# Substitutions at the interface of a nanobody and an Hpt domain

The starting design was a 120-residue nanobody (VHH) that had no well-defined position on its target, an Hpt domain-containing protein from Alphaproteobacteria. All structures and effects on binding described here were computed, and none was tested by experiment.

Target sequence: MVAEFSNPHIPTGDAPLFDLNHLQRYTGEDADLQKELLSLMIEQAERCLGLMMIAQERSDWRTAVHTLKGAARGVGAFALGDLCDQAEELPDIAWPGARVKIKYGIAATREAFGDLAG

Starting nanobody: QVQLVESGGGLVQAGGSLRLSCAASGSISSFRYVGWYRQAPGKQREVVATSAFGSPTRYADSVKGRFTISRDNDKNTVDLQMNNLKPEDTADYYCRALRRVSDSLAYLYWGQGTQVTVSS

Modelled complex:
Amino acid sequence: MVAEFSNPHIPTGDAPLFDLNHLQRYTGEDADLQKELLSLMIEQAERCLGLMMIAQERSDWRTAVHTLKGAARGVGAFALGDLCDQAEELPDIAWPGARVKIKYGIAATREAFGDLAG
Amino acid sequence: QVQLVESGGGLVQAGGSLRLSCAASGSISSFRYVGWYRQAPGKQREVVATSAFGSPTRYADSVKGRFTISRDNDKNTVDLQMNNLKPEDTADYYCRALRRVSDSLAYLYWGQGTQVTVSS
Repeated sequence: MVAEFSNPHIPTGDAPLFDLNHLQRYTGEDADLQKELLSLMIEQAERCLGLMMIAQERSDWRTAVHTLKGAARGVGAFALGDLCDQAEELPDIAWPGARVKIKYGIAATREAFGDLAG
Repeated sequence: QVQLVESGGGLVQAGGSLRLSCAASGSISSFRYVGWYRQAPGKQREVVATSAFGSPTRYADSVKGRFTISRDNDKNTVDLQMNNLKPEDTADYYCRALRRVSDSLAYLYWGQGTQVTVSS
């Protein structure tokens, strides 16, 4: 599930941080599986952000952002996925701003995940 | 690539017990989550029991106190002990596992299923 994923659903405008209905199509009402998948996505997101922070070559940046995009969309975190899509082909002058946006996107997604774990 | 193979299903009278096993071709120590699901004829597949690292086991209300999920590292299986079986427990039973392969890679698997029939 997490490794390779088409993006069949891209909300426009005021997209939610993630789509619980998307996640439920894969997990049903299995709360423990939902929790584990969201935790794995957050762990991957933090690793990818770390790689973006130290990226020097365009290919390293692109790989880290692409990996994060796939992980986010795989669990229905489409707002985070869209931020990654916007950042994937950015020139290096734009990377500092993109890092900030994605860092806040990860934090917002993690906060929303914590609400579901309650 | 891991395969999950269920066994232990069969025909049993109401009040009886069965133990289902889910054998994995890879080490179950890499499974962050394991679960047992069931699907009765004409119904949607439902989660029955789950075991996730760092969380208590969980059970569907209909099976609490009767079913127990466990991991057997020596046999490399995930088991479901089913006691005091009822005709309503009749279903195909499937195991499911979320396996972490590396820091950046995880896979979600289904087993092929095993049939449980509980006669009155």

Residues are numbered sequentially along each chain, not by an antibody scheme. Each variant was made from the best design up to that point, called the parent, and compared with it.

## CDR2 and the middle of CDR3

The first variant combined T50H in CDR2 with D103E in CDR3. Without a reliable pose, neither original residue had assignable contacts. The pair was disfavored by the calculation and was dropped. The variant could not be placed reliably either, so no structural explanation was available, and the effects of the bulkier histidine and the longer acid could not be separated.

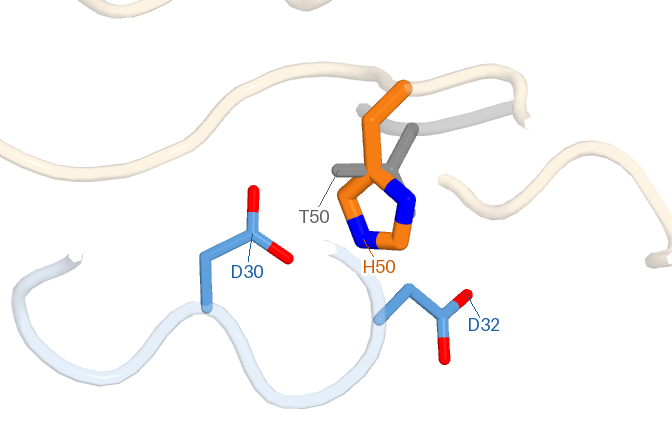
T50H is shown with the old side chain in gray, the new one in orange, and target residues D30 and D32 in blue. Only one of the repeated predictions is pictured each time, with dashes for its possible hydrogen bonds; some don't hold up in repeat predictions, and the text doesn't count them.

L105P replaced a CDR3 leucine whose contacts were likewise unknown. This variant was a better predicted binder and became the parent. The nanobody now took up a defined position, although P105 made no consistent contact with the target. Proline restricts the backbone, so it may have acted by shaping the loop.

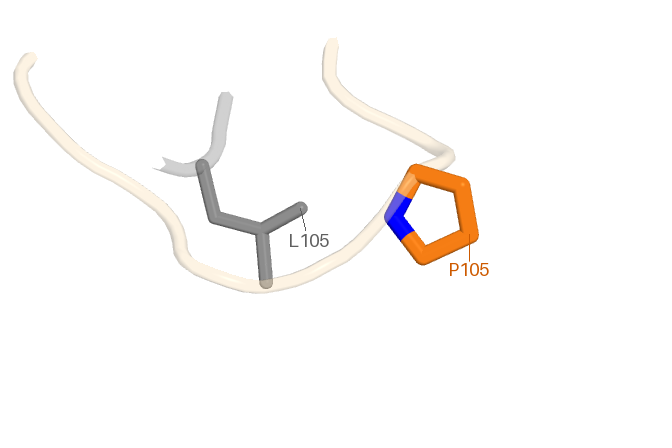
L105P is shown with the old binder laid onto the new pose and no target residue close enough to draw.

S104G and Y107E were introduced together at CDR3 positions that had no persistent target contact. The calculation favored the pair, and both were carried forward. The backbone of G104 formed a hydrogen bond to target Q44, E107 found no regular partner, and binder R32 lost its packing against target E36. Glycine may have let the backbone turn toward Q44, but neither substitution was tested alone.

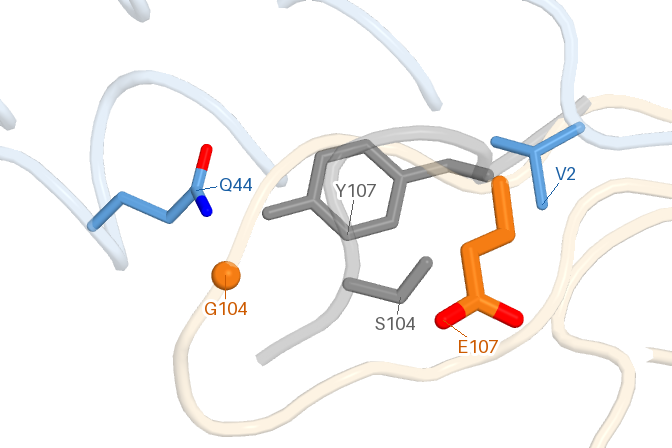
S104G and Y107E are shown with target V2 and Q44, with the old binder laid onto the new pose.

P105Q exchanged the proline, which by now grazed target Q44, for a flexible polar residue. The result was a poorer predicted binder, and proline was retained. Glutamine made similarly slight contact with Q44, while the backbone hydrogen bond from binder S102 to target R47 disappeared. The cost may therefore have arisen in the neighboring stretch of loop.

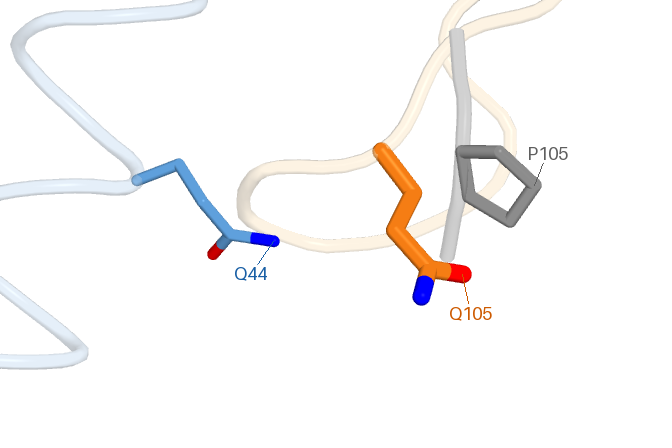
P105Q is shown beside target Q44, with the old binder laid onto the new pose.

In CDR2, P56S replaced a proline in marginal contact with target D32. Predicted binding was essentially unchanged, and the parent was kept. Serine had no consistent target contact, suggesting that neither the proline ring nor its brush with D32 contributed much.

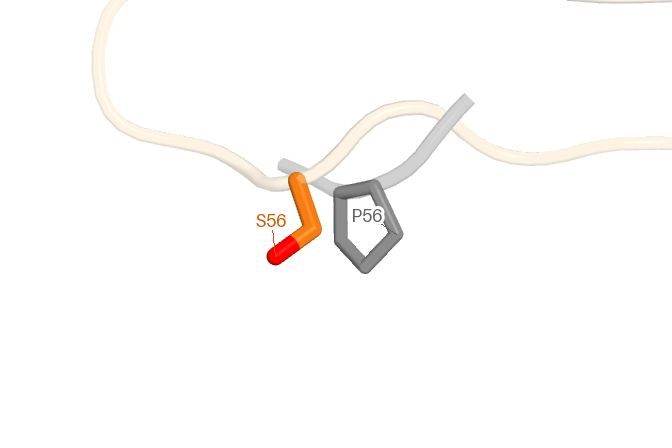
P56S is shown with no target residue within drawing range.

P105G removed the CDR3 side chain that lightly touched target Q44. The calculation rated it about level with the parent, and it was not adopted. Glycine still grazed Q44, but other contacts shifted. Binder L98 and R100 packed against target L40, and R100 formed a salt bridge with target E43. Meanwhile, the backbone hydrogen bonds from binder S102 to target R47 and from binder G104 to target Q44 were lost. These gains and losses may have roughly cancelled.

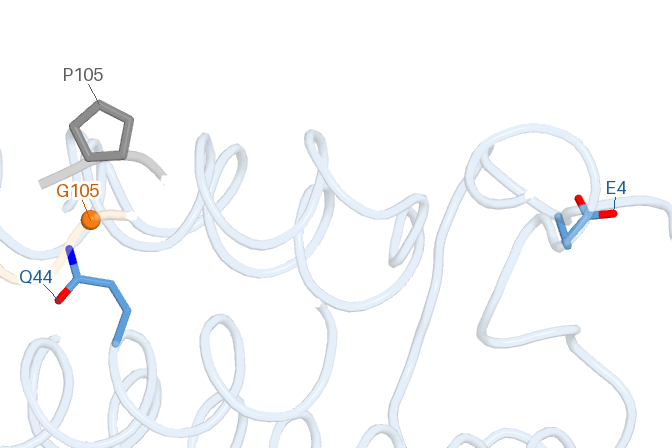
P105G is shown with target E4 and Q44.

## The CDR loops along the target helices

Y33A truncated a CDR1 tyrosine that hydrogen-bonded to target D30 and lay against target D30, D32, L33 and E36. It was strongly disfavored by the calculation and was discarded. The nanobody no longer had a dependable pose. Alanine offers neither a hydroxyl nor a broad aromatic surface, and the loss suggested that the tyrosine was an anchor.

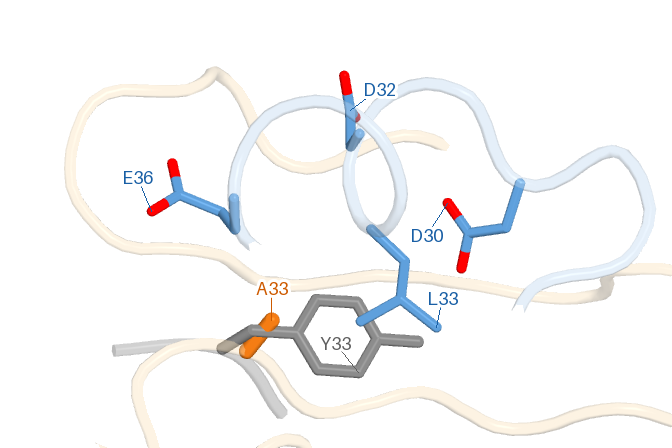
Y33A is shown with target D30, D32, L33 and E36.

The next variant paired S55R in CDR2 with P105Q in CDR3. The serine had made only glancing contact with target K35, as had the proline with target Q44. This combination was a poorer predicted binder, so the parent stood. R55 formed a salt bridge with target E36 and packed against K35, which brought two positive charges close together. Q105 only skimmed Q44. Binder L98 and D103 gained packing against target L40 and R47, respectively, but binder S102 lost its backbone hydrogen bond to R47. Either charge repulsion or P105Q, already disfavored alone on this parent, could have accounted for the result.

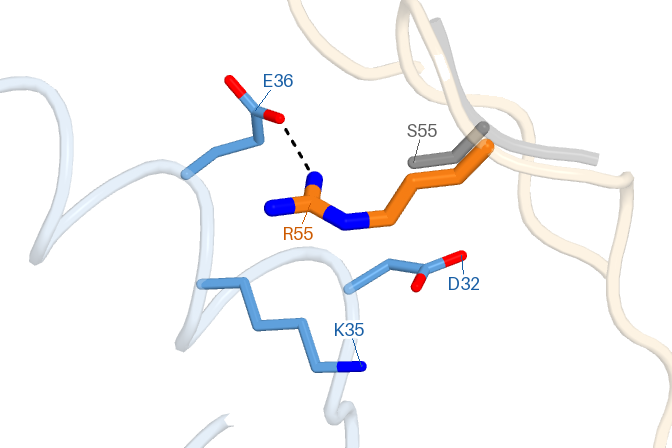
S55R is shown with target D32, K35 and E36.

At the base of CDR3, R96Y replaced an arginine that hydrogen-bonded to the backbone of target Y26 and rested against target L33. The variant was a far poorer predicted binder and was not kept. No reliable pose remained. A rigid tyrosine ring probably could not reproduce the reach and hydrogen-bonding geometry of arginine.

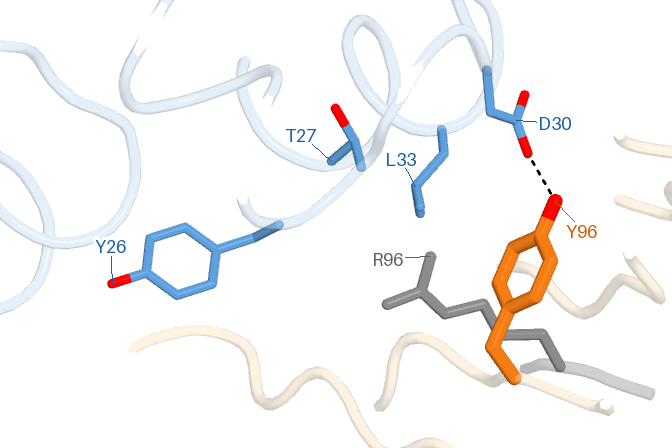
R96Y is shown with target Y26, T27, D30 and L33.

V101G removed a CDR3 side chain that made slight contact with target L40 and R47. Favored by the calculation, this variant became the parent. G101 had no lasting target contact, but binder L98 and R100 now packed against L40, and R100 formed a salt bridge with target E43. The backbone hydrogen bonds of binder S102 and G104 to target R47 and Q44 were lost. Replacing a branched residue with glycine may have let its neighbors settle onto the helix with less strain. However, P105G had produced the same exchange without benefit, so the contacts alone did not explain the gain.

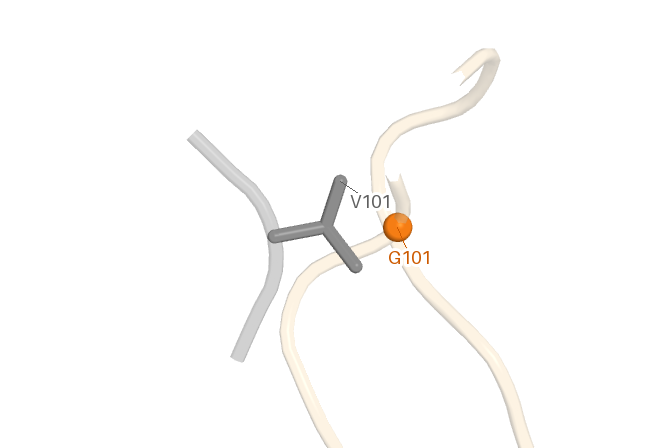
V101G is shown with no target residue near enough to draw.

S55R and P105Q were then introduced together into the G101 parent. Here S55 hydrogen-bonded to target K35, and P105 packed against target Q44 and A71. The pair gave a better predicted binder, and both substitutions were carried forward. R55 formed salt bridges with target D32 and E36 and lay against K35 and E36, without the close approach of like charges seen earlier. Q105 touched Q44 only lightly, while the backbone of binder D103 gained a hydrogen bond to it. A better fit of arginine between the two acids plausibly helped, although the substitutions were not separated. The same pair had thus given opposite outcomes in parents that differed only at position 101.

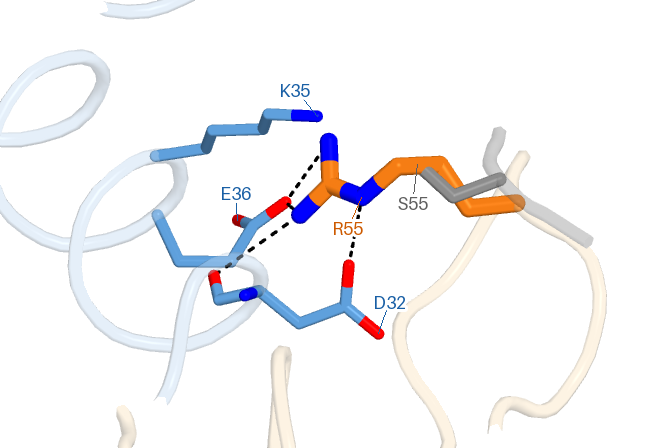
S55R is shown alongside target D32, K35 and E36.

Y33K put a positive charge in place of the CDR1 tyrosine, which still hydrogen-bonded to target D30 and contacted target D30, D32, L33 and E36. The calculation disfavored it by a wide margin, and tyrosine was retained. As with alanine, the pose became uncertain. Although lysine complements the charge of this acidic patch, it apparently could not replace the ring's packing and precisely placed hydroxyl.

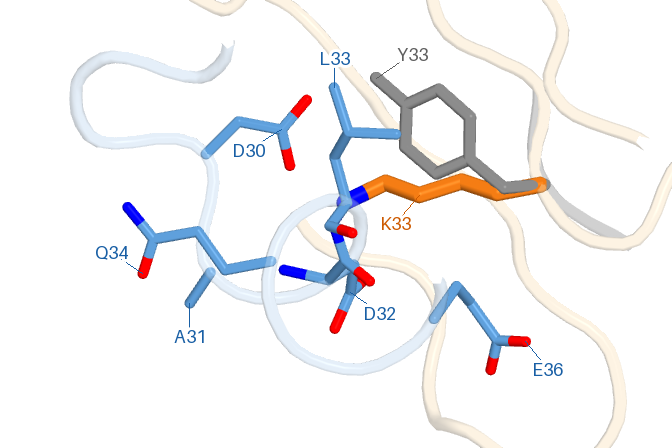
Y33K is shown laid onto the parent's pose, with target D30, A31, D32, L33, Q34 and E36.

## CDR3 near target L37 and L40

A106W greatly enlarged a CDR3 residue that just reached target L37 and L40. The variant was a poorer predicted binder and was set aside. Tryptophan packed against target L37, G74 and V75, and binder R100 gained a hydrogen bond to target Q44. These added contacts did not account for the outcome, although accommodating the large ring may have strained the loop.

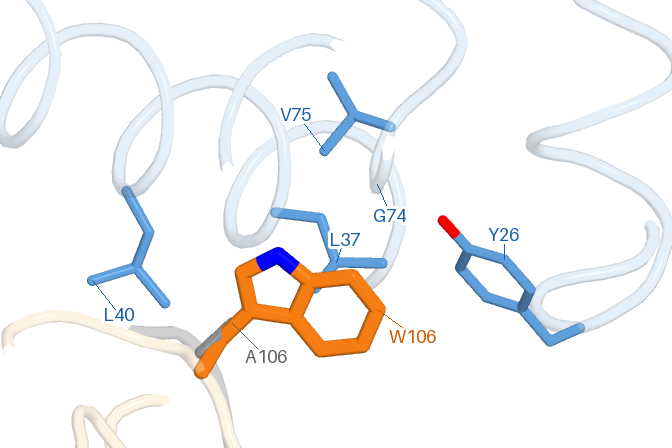
A106W is shown with target Y26, L37, L40, G74 and V75.

## CDR2 near target D32 and E36

T50F replaced a threonine that both hydrogen-bonded to target D32 and packed against it. This substitution was strongly disfavored by the calculation and was not retained. Phenylalanine kept contact with D32 but could not supply the hydrogen bond, and binder R58 lost its packing against the same aspartate. Binder Q105 gained a hydrogen bond to the backbone of target T67 and contact with target A71. Those gains were probably outweighed by placing a bulky nonpolar ring against a carboxylate that had lost a polar partner.

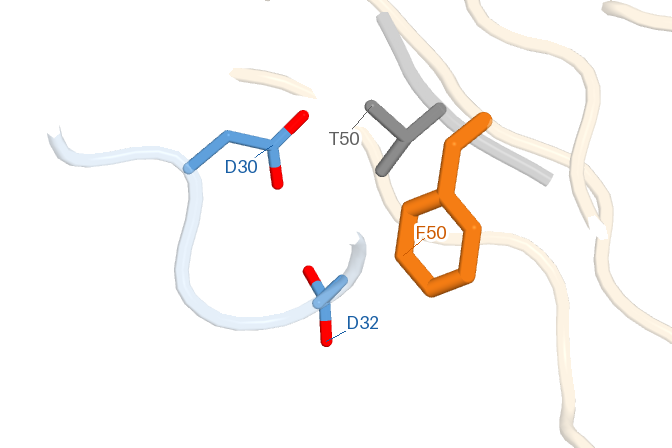
T50F is shown with target D30 and D32.

T50D exchanged the same threonine, with its hydrogen bond to target D32, for an acid of similar size. A far poorer predicted binder resulted, and threonine again stayed. The variant could not be positioned with confidence. Repulsion from target D30 and D32 was a likely cause, together with the loss of a hydrogen-bond donor. A preference here for a small, neutral hydroxyl side chain also fitted the phenylalanine result and the earlier variant containing T50H.

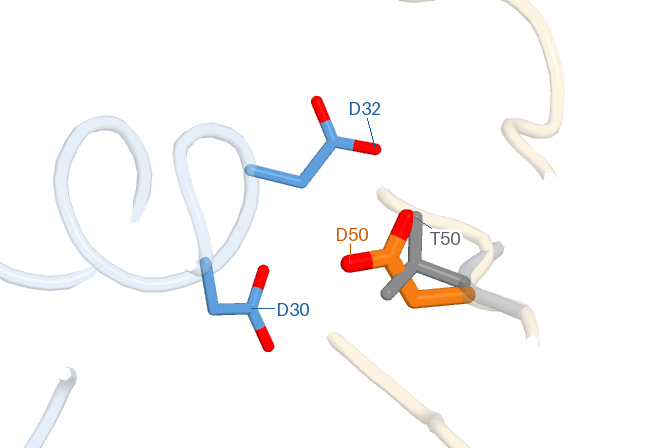
T50D is shown laid onto the parent's pose, with target D30 and D32.

R55L put a hydrophobic residue in place of the arginine that formed salt bridges with target D32 and E36 and packed against target K35 and E36. The calculation strongly disfavored the change, leaving the parent in place. The nanobody lost its defined pose. Leucine cannot form salt bridges, which suggested that they had become important. Because earlier parents had held a pose with serine here, a nonpolar group among charged residues may have carried an additional cost.

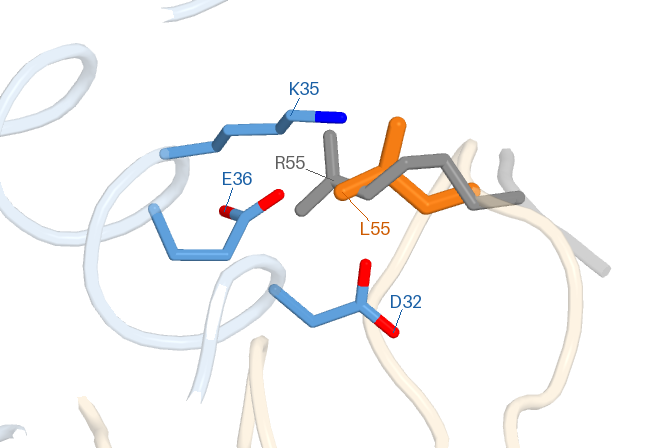
R55L is shown laid onto the parent's pose, with target D32, K35 and E36.

## The interface as a whole

The best design carried S55R, V101G, S104G, L105Q (by way of proline) and Y107E. It was a far better predicted binder than the starting nanobody, and its interface was modeled with confidence.

Best design: QVQLVESGGGLVQAGGSLRLSCAASGSISSFRYVGWYRQAPGKQREVVATSAFGRPTRYADSVKGRFTISRDNDKNTVDLQMNNLKPEDTADYYCRALRRGSDGQAELYWGQGTQVTVSS

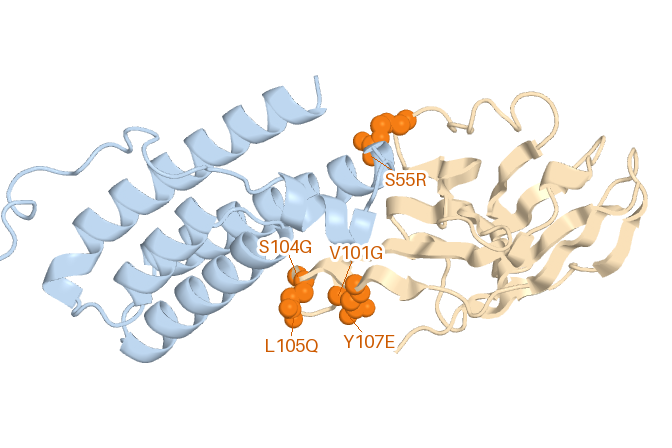
The whole complex is shown with the target in pale blue, the binder in pale orange, and side chains that differ from the start as orange spheres.

The predictions favored a binder that met the target's acidic patch at D30, D32 and E36 with hydrogen-bond donors and well-placed arginines. The strongest evidence was for an aromatic ring with a hydroxyl at binder position 33, a small hydroxyl side chain at 50, an arginine at 55 bridging target D32 and E36, and an arginine at 96 reaching the backbone of target Y26.

Other contacts appeared in the model but were not probed by individual substitutions. Framework residues Y37 and V47 met target D30. Binder R58 formed a salt bridge with target D32, binder R32 with target E36 and E43, and binder R100 with target E43. Binder L98 covered target L33, L37 and L40, binder L108 added to the packing at L33, and the backbone of binder D103 hydrogen-bonded to target Q44.

In the middle of CDR3, the predictions favored glycine over valine at 101, while the preference at 105 appeared to depend on the surrounding sequence. They argued against a bulky or acidic residue at 50, leucine at 55, tyrosine at 96 and tryptophan at 106, and against trading the tyrosine at 33 for either a small side chain or a simple positive charge.